Reshaping an antibody against a Lactobacillus mucin binding domain

An aspartate sits in a loop of the mucin binding domain-containing protein from Lactobacillus helveticus, carrying a negative charge right beside a leucine and a tyrosine. That mix of charged and oily chemistry was the setting for a series of mutations to an antibody Fv. Every structure and binding change described here came from a computational model of the interface, with nothing measured.

The target sequence: MAETSENPETETQEAVINFIDLDQNGKQLTSSGVLRGMPGESINDLYSSEIPLKVIKKAGYKVVFNNFDIPGVTQRFSNNKVMIQIFTIGLSKKDSTEGNN

The starting antibody: VH: EVQLVESGGDLVKPGGSLKLSCAASGFTISSYAMSWVRQTPDKRLEWVATISRSDGFTYYPDTVKGRFTISRDNAKNTLYLQMSSLKSEDTAMYYCTRQRPRGSEDGEENSYWGQGTSVTVSS VL: NIMMTQSPSSLAVSAGEKVTMNCKSSQSLGYDLIFGYYLAWYQQKPGQSPKLLIYWASTRASGVPDRFTGSGSGTDFTLTISSVQTEDLAVYYCHQLLDFYILTFGGGTKLEIK

Folding the sequences together gives this model.
């Protein structure tokens, strides 16, 4: 009898990382596209925000918040079959004198 | 430089078993998700297994699930494919490939394939 | 799984002619303003392993001649060779980059040069 996969009892889950423009009411700048993995798998193994953020910052954006890249935290696929997981990175070009310092 | 070298392909009879190896050099195998892809005699490319970078989750299509097992030995920097209950439909050239996360550096990282190892399943 | 369909299965042209081949996915391969669509093209010459030709639908891999152009959107993608050379004899495969762990490929388009 051949061995089965490590996690045969659960179906894959879906996640997406969205990059949004806070100056335009959350208009999507880009995204990771749909990422699929088994519950408990590392989402960070599938997607890095490094190059998308480098390009977006070169275009003059600053990161206002980042719900995906949290120091010391590994983002993992959940067991929630009904809901796609959404991680949002909020960006702004505003050179507002407040908040940027 | 990155290299992947497959070995262990052979002529086997239906119902037999075979273990393929993929020796990696130029990178640490545990730092990447790794896959096996086979090319059948009609030149179609068919995915047969993936092992994730962290935690070692494995993925298989229904055509091989329960018969094939992907694994790796990090000390030897080597990926394996254990095949059992072999069928004539498993006759193919078997390649290993390296995968890297979306959004990381150069997309060309998905271009590393080995030379292949030939498996023939015949009476 | 994301199904990939290629057409034609084969074609033959004279050197110097333009060639177009098509790839269709069963679902949208997304769009990324930075990277483009999650689609790659591979070239496999006789006796060789597949070689990356185009990624993100339209970005040429290093060393790929300008005569190779990838295009398309959503579910419909095209590889064009503007002036076919004799060394372009190969099978061409499309491959979706959207699902990282479950790899799927088109059935291939065989290009012959008269």

Antibody residues are labeled VH or VL and numbered sequentially along each chain, while residues without a chain label belong to the target.

In the starting model, CDR-H2 faced the aspartate, D45, along with M38, E41 and R76. CDR-H3 ran along L46, Y47 and S48 toward a helix bearing I51 and P52. CDR-L1 covered that helix and the strand around T30, and CDR-L3 reached E41 and L46. Each variant was built on the best design so far, called the reference, and compared with it.

Our model suggested that VH P101I/VL L98Y enhanced recognition of the target. The proline in CDR-H3 had rested against L46 and Y47, and the isoleucine kept the Y47 contact. In CDR-L3, the new tyrosine grazed V34 where the leucine had made no lasting contact. There were apparent costs, as VL D32 lost its hydrogen bond to T30 and VH D55 came close to the like-charged D45. A branched hydrocarbon is a plausible partner for the ring of Y47, but the contacts did not clearly explain the gain, and neither mutation could be credited alone. Both went into the new reference.

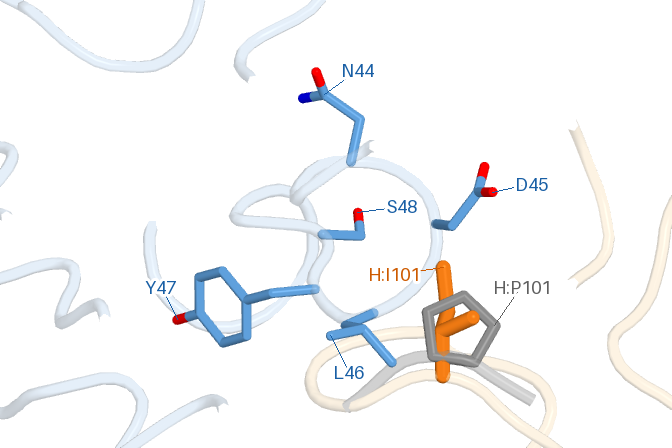
VH P101I beside target residues D45, L46, Y47 and S48, with the old side chain in gray, the new one in orange and the target in blue. Dashes in these pictures mark polar contacts in a single prediction; only those that persist from model to model count as bonds in the text.

VH F57K was predicted to be unfavorable for binding. The phenylalanine had lain across M38, G40 and E41, whereas the lysine reached only E41 and formed a salt bridge with it. Nearby, VH Y59 lost its hold on M38 and VL Y101 lost a hydrogen bond to E41. Pairing opposite charges can look like an easy gain, but here it seemed a poor trade for a broad ring and the contacts around it.

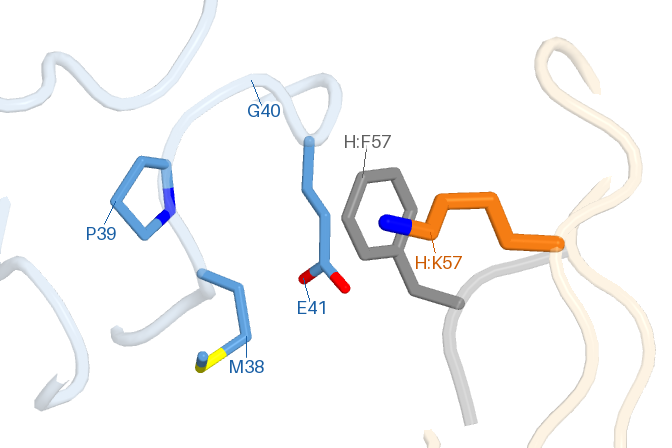
VH F57K with the target stretch from M38 to E41.

The VH S52F/G103N pair severely compromised predicted affinity for the target. The model could not place this variant with confidence, so there were no new contacts to read. In the reference, VH S52 had only brushed E41, and VH G103 had made a backbone-to-backbone hydrogen bond with I51. A bulky ring might have crowded the first site, or a side chain might have disturbed the close backbone approach at the second. The result could not separate the two.

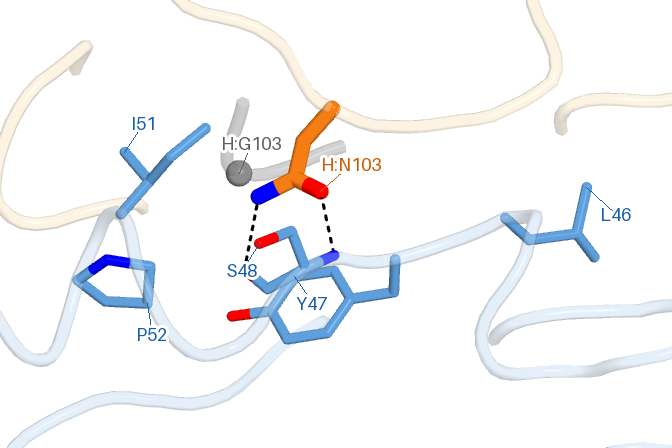
VH G103N near target residues L46, Y47, S48, I51 and P52.

The computed result for VH R53T was weaker binding. The arginine had leaned against D45 and formed a salt bridge with it, while the short, neutral threonine hardly reached it. Next door, VH S54 also lost its hydrogen bonds to D45. This suggested that the arginine both complemented the aspartate's charge and helped position its neighbor.

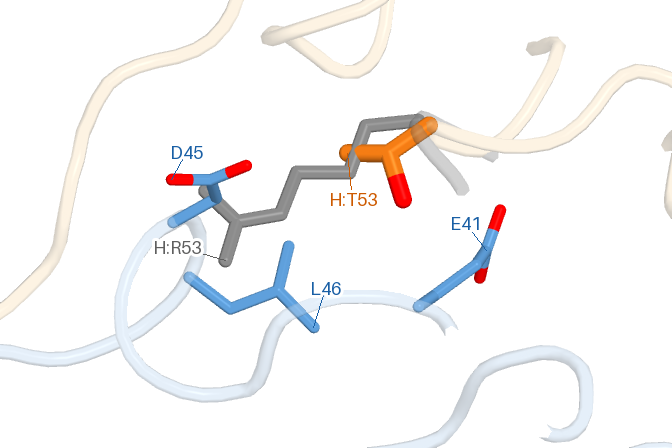
VH R53T near target residues E41, D45 and L46, with the earlier antibody overlaid on the new pose.

As far as predicted binding went, VH R53N/VL Y31F was detrimental. The asparagine stayed against D45, but offered a neutral hydrogen bond in place of the salt bridge. VL position 31 made no consistent target contact with either ring. Elsewhere, VL I34 gained a contact with I56 and VH Y59 lost its packing against E41. The missing positive charge was the likelier cause, in keeping with the threonine result, though the VL mutation could have contributed.

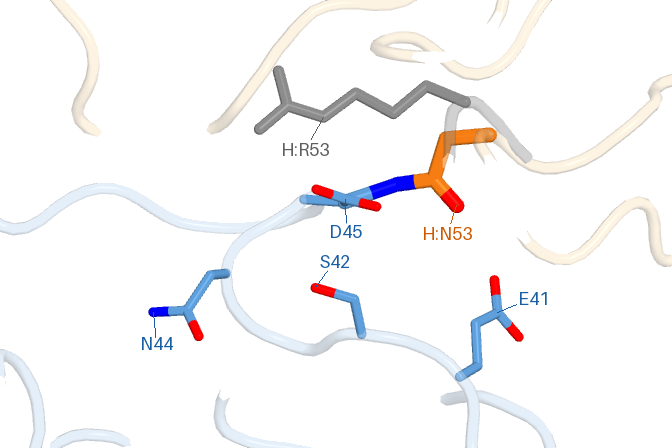
VH R53N with target residues E41, S42, N44 and D45.

Applied to the reference, VH S54I yielded a looser binder in the model. The serine had hydrogen bonded to D45 through both its backbone and its hydroxyl, and the isoleucine made no stable target contact. VH F57 also slipped off G40, and VH Y59 lost its bond to the M38 backbone. A hydrocarbon side chain has nothing to donate to a carboxylate, and its bulk may have nudged the loop away.

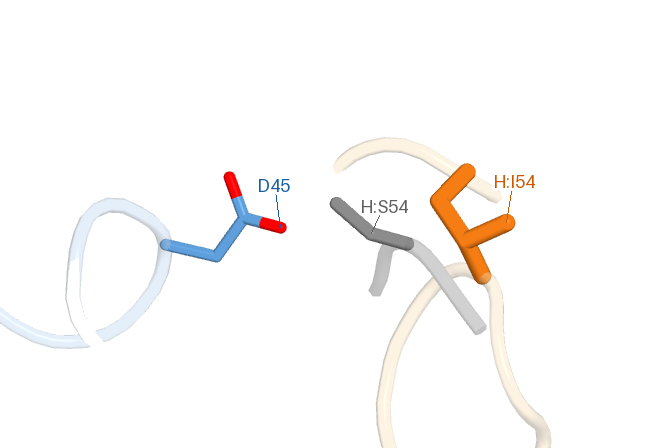
VH S54I next to target residue D45.

Our model indicated that VH S54E hindered recognition of the target. The glutamate gave up the serine's hydrogen bonds and only skimmed D45, while VH Y59 no longer packed against E41. Being polar was evidently not enough. Glutamate is longer than serine, is a poor donor and brings a negative charge toward another one.

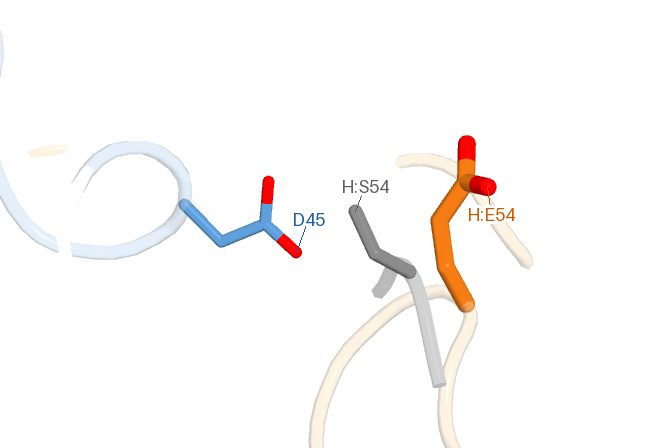
VH S54E next to target residue D45.

VH Y59T was strongly unfavorable for predicted binding, leaving the complex without a reliable arrangement. The tyrosine had spanned M38 and E41, packing against both while hydrogen bonding to the M38 backbone and to E41. Threonine also carries a hydroxyl, but it lacks the ring and probably could not reach the same partners.

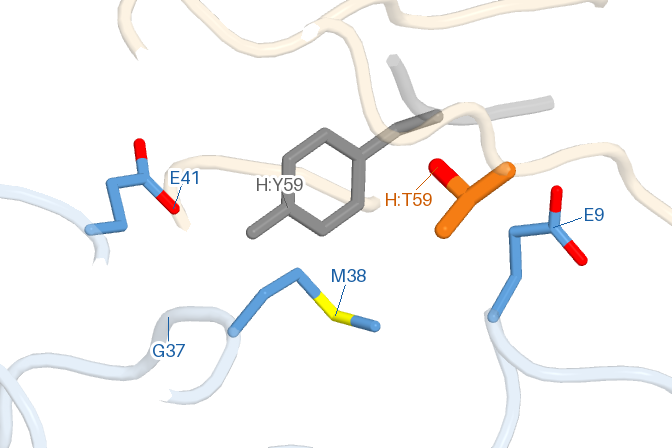
VH Y59T with target residues E9, G37, M38 and E41.

The VH S52N mutation reduced modeled affinity for the target. Serine and asparagine each made only glancing contact with E41, so the contacts did not explain the loss. Together with the earlier phenylalanine variant, it hinted that this position preferred a small residue.

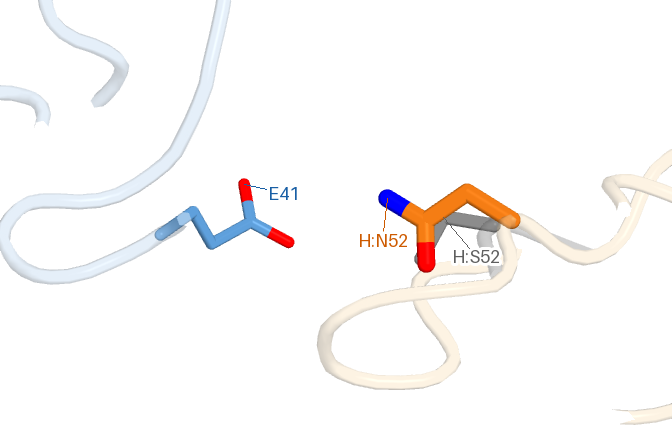
VH S52N near target residue E41, with the earlier antibody overlaid on the new pose.

For VH S104P, the computation gave much weaker binding and no trustworthy placement on the target. The serine had been only lightly in touch with S48 and I51, so its own contacts seemed too slight to account for this. However, it directly followed VH R102 and VH G103, whose backbones bonded to the target. Proline restricts the backbone and removes an amide hydrogen, which may have distorted that stretch of CDR-H3.

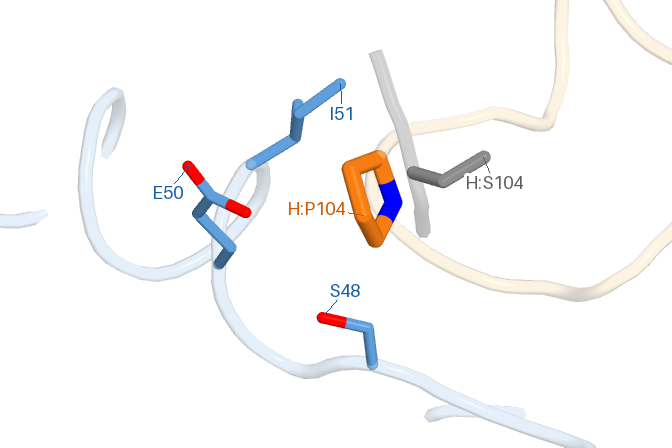
VH S104P with target residues S48, E50 and I51.

Where predicted binding was concerned, VH S54L/VL Y98R was highly detrimental. The model found no convincing way to seat the antibody. Leucine removed the hydroxyl that had bonded to D45, while arginine put a charge where the tyrosine had grazed the nonpolar V34. The other substitutions at VH S54 made the leucine a reasonable suspect, but this larger drop could not be assigned to either mutation alone.

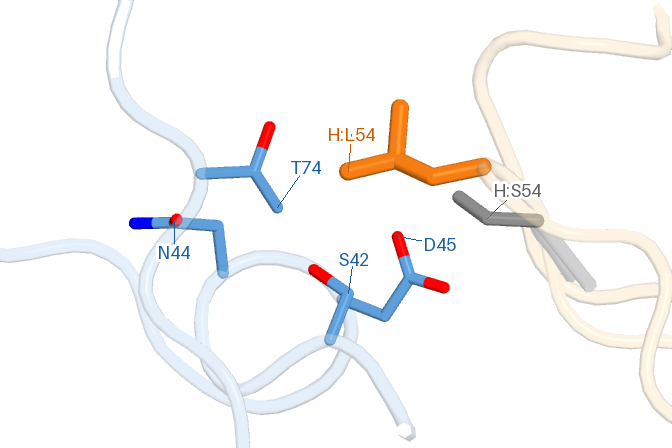
VH S54L with target residues S42, N44, D45 and T74.

Introducing VL F100I produced what was expected to be a tighter binder. Although the phenylalanine had met L46 in the starting model, it had no persistent target contact in the reference. The isoleucine settled against L46, and VH I101 gained a contact with S48. Meanwhile, VH E105 lost both a salt bridge with K54 and its unfavorable closeness to E50. A compact, branched side chain seemed to fit the target's leucine better than a flat ring did. This variant became the reference.

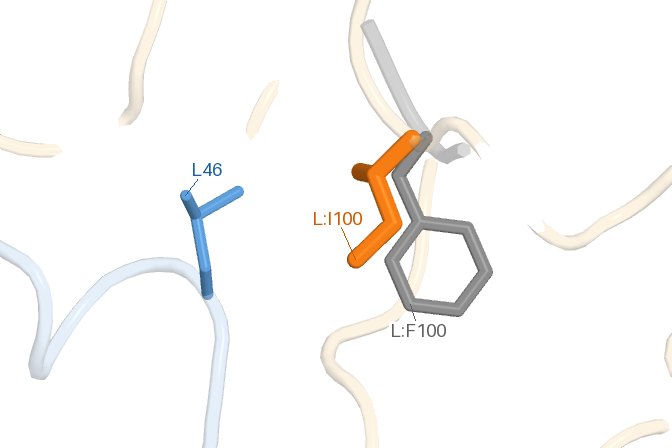
VL F100I beside target residue L46.

The model suggested that VH F57N/R102I impaired recognition of the target. The asparagine hydrogen bonded to E41 but gave up the ring's coverage of M38 and G40. The isoleucine lay against S32, L35 and Y47, but the arginine's hydrogen bonds to the backbone of S32, V34, L46 and S48 were gone. The whole pose shifted, bringing VH Y59 against T12 and R36 and VH D55 near the like-charged E41. The salt bridge and hydrogen bonds from VH R53 and VH S54 to D45 broke too. Either mutation could have triggered the move.

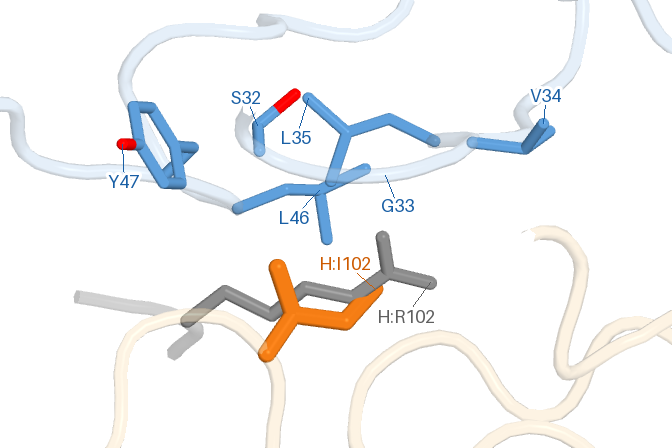
VH R102I with target residues S32, V34, L35, L46 and Y47.

VH R53Y was computed to be very unfavorable for binding, and the antibody's position became uncertain. Tyrosine is large and can donate a hydrogen bond, but it cannot reproduce the arginine's salt bridge with D45. Every replacement tried here had removed the positive charge, and the rigid ring may have added a problem of fit.

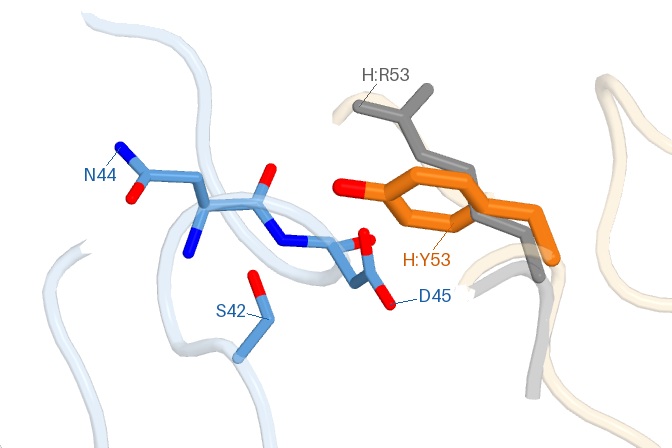
VH R53Y near target residues S42, N44 and D45, with the variant overlaid on the earlier pose.

The VH F57G mutation lowered predicted affinity for the target. Without a side chain, the position lost M38 and G40 and kept just a trace of contact with E41. Farther away, VH I101 lost contacts with D45 and S48, and VL Y98 lost a hydrogen bond to the V34 backbone. As with lysine and asparagine, the likely shortcoming was the absence of a broad nonpolar surface over this loop.

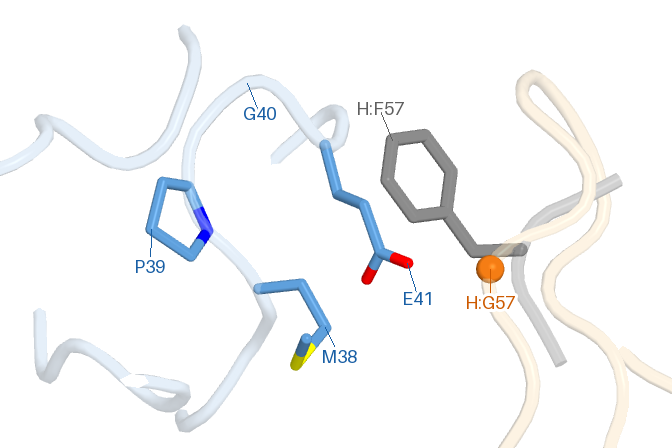
VH F57G with the target stretch from M38 to E41.

Computing VH Y59F gave far weaker binding, with no dependable model of the complex. This mutation kept the ring and removed only the hydroxyl, pointing to the importance of the tyrosine's hydrogen bonds to E41 and the M38 backbone. Since threonine had also fared badly, the site appeared to need a hydroxyl held out at the end of a ring.

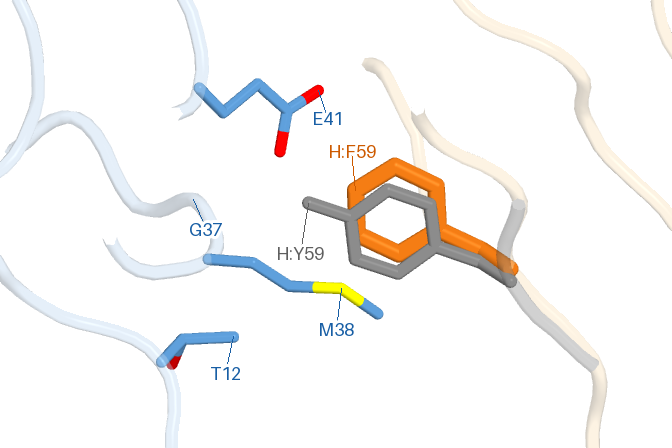
VH Y59F near target residues T12, G37, M38 and E41, with the variant overlaid on the earlier pose.

In terms of modeled binding, VH E105G was beneficial. The glutamate had rested against I51, and the glycine instead made a backbone hydrogen bond to E50. Removing an acidic side chain near the acidic E50, and freeing the backbone to turn, plausibly allowed that closer approach. The mutation was carried into the reference.

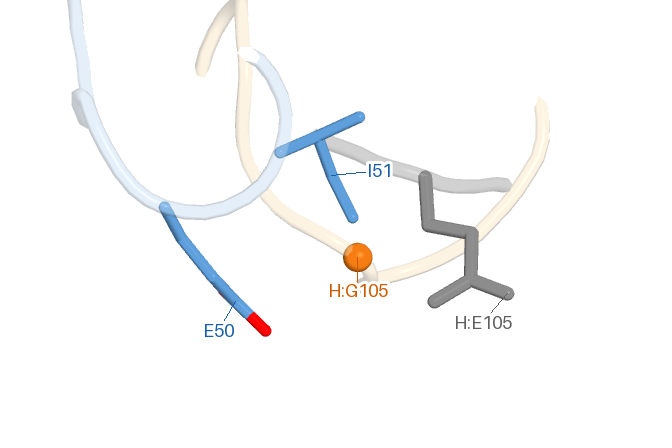
VH E105G with target residues E50 and I51.

Applied to this antibody, VL D32T gave a much looser predicted binder. The aspartate had been in marginal contact with T30 and S31, and the threonine had no regular target partner. So small a change in contacts did not explain so large a drop, although the aspartate may have helped shape CDR-L1.

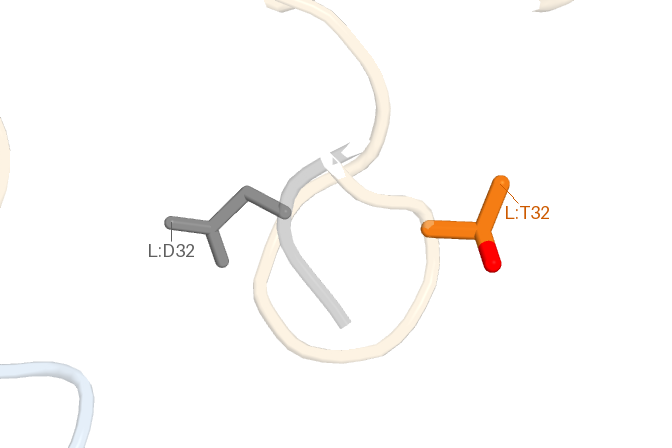
VL D32T, with the earlier antibody overlaid on the new pose and no target residue close enough to be drawn.

The best design overall combined VH P101I/E105G with VL L98Y/F100I. Its predicted binding was far better than that of the starting antibody, though the model was only moderately confident in the interface.

The final antibody: VH: EVQLVESGGDLVKPGGSLKLSCAASGFTISSYAMSWVRQTPDKRLEWVATISRSDGFTYYPDTVKGRFTISRDNAKNTLYLQMSSLKSEDTAMYYCTRQRIRGSGDGEENSYWGQGTSVTVSS VL: NIMMTQSPSSLAVSAGEKVTMNCKSSQSLGYDLIFGYYLAWYQQKPGQSPKLLIYWASTRASGVPDRFTGSGSGTDFTLTISSVQTEDLAVYYCHQLYDIYILTFGGGTKLEIK

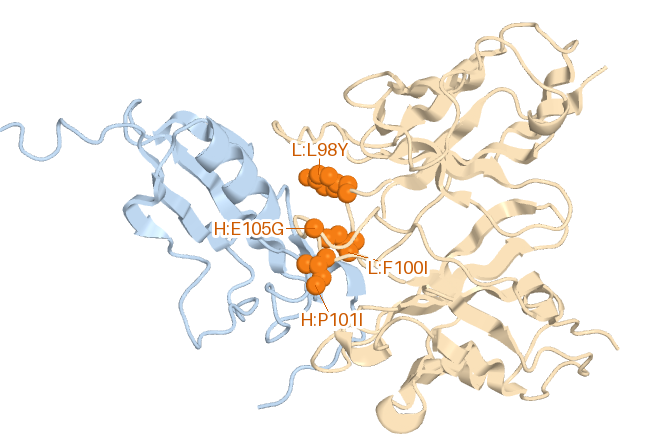
The final complex, with the target in pale blue, the antibody in pale orange and the side chains that differ from the start as orange spheres.

For this target, the predictions favored a closely matched CDR-H2. D45 was best met by a positive arginine at VH 53 and a small hydrogen bond donor, serine, at VH 54. The loop from M38 to E41 called for a broad ring at VH 57 and a complete tyrosine at VH 59.

Around L46 and Y47, the predictions favored branched nonpolar side chains, with isoleucine at VL 100 and at VH 101, the latter gained only together with tyrosine at VL 98. CDR-H3 did best with its backbone free to bond along L46, S48, E50 and I51, with arginine at VH 102 and glycine at VH 103 and VH 105. VL I34 and VL F35 covered the helix around P52 but were never varied.

The changes the predictions argued against were removing the charge opposite D45, putting bulk or acid at VH 54, enlarging VH 52, stripping the CDR-H2 rings or the tyrosine's hydroxyl, placing proline at VH 104 and swapping VL D32 for threonine. Several of those residues hardly met the target, so a light contact was no guarantee that a position was free to change.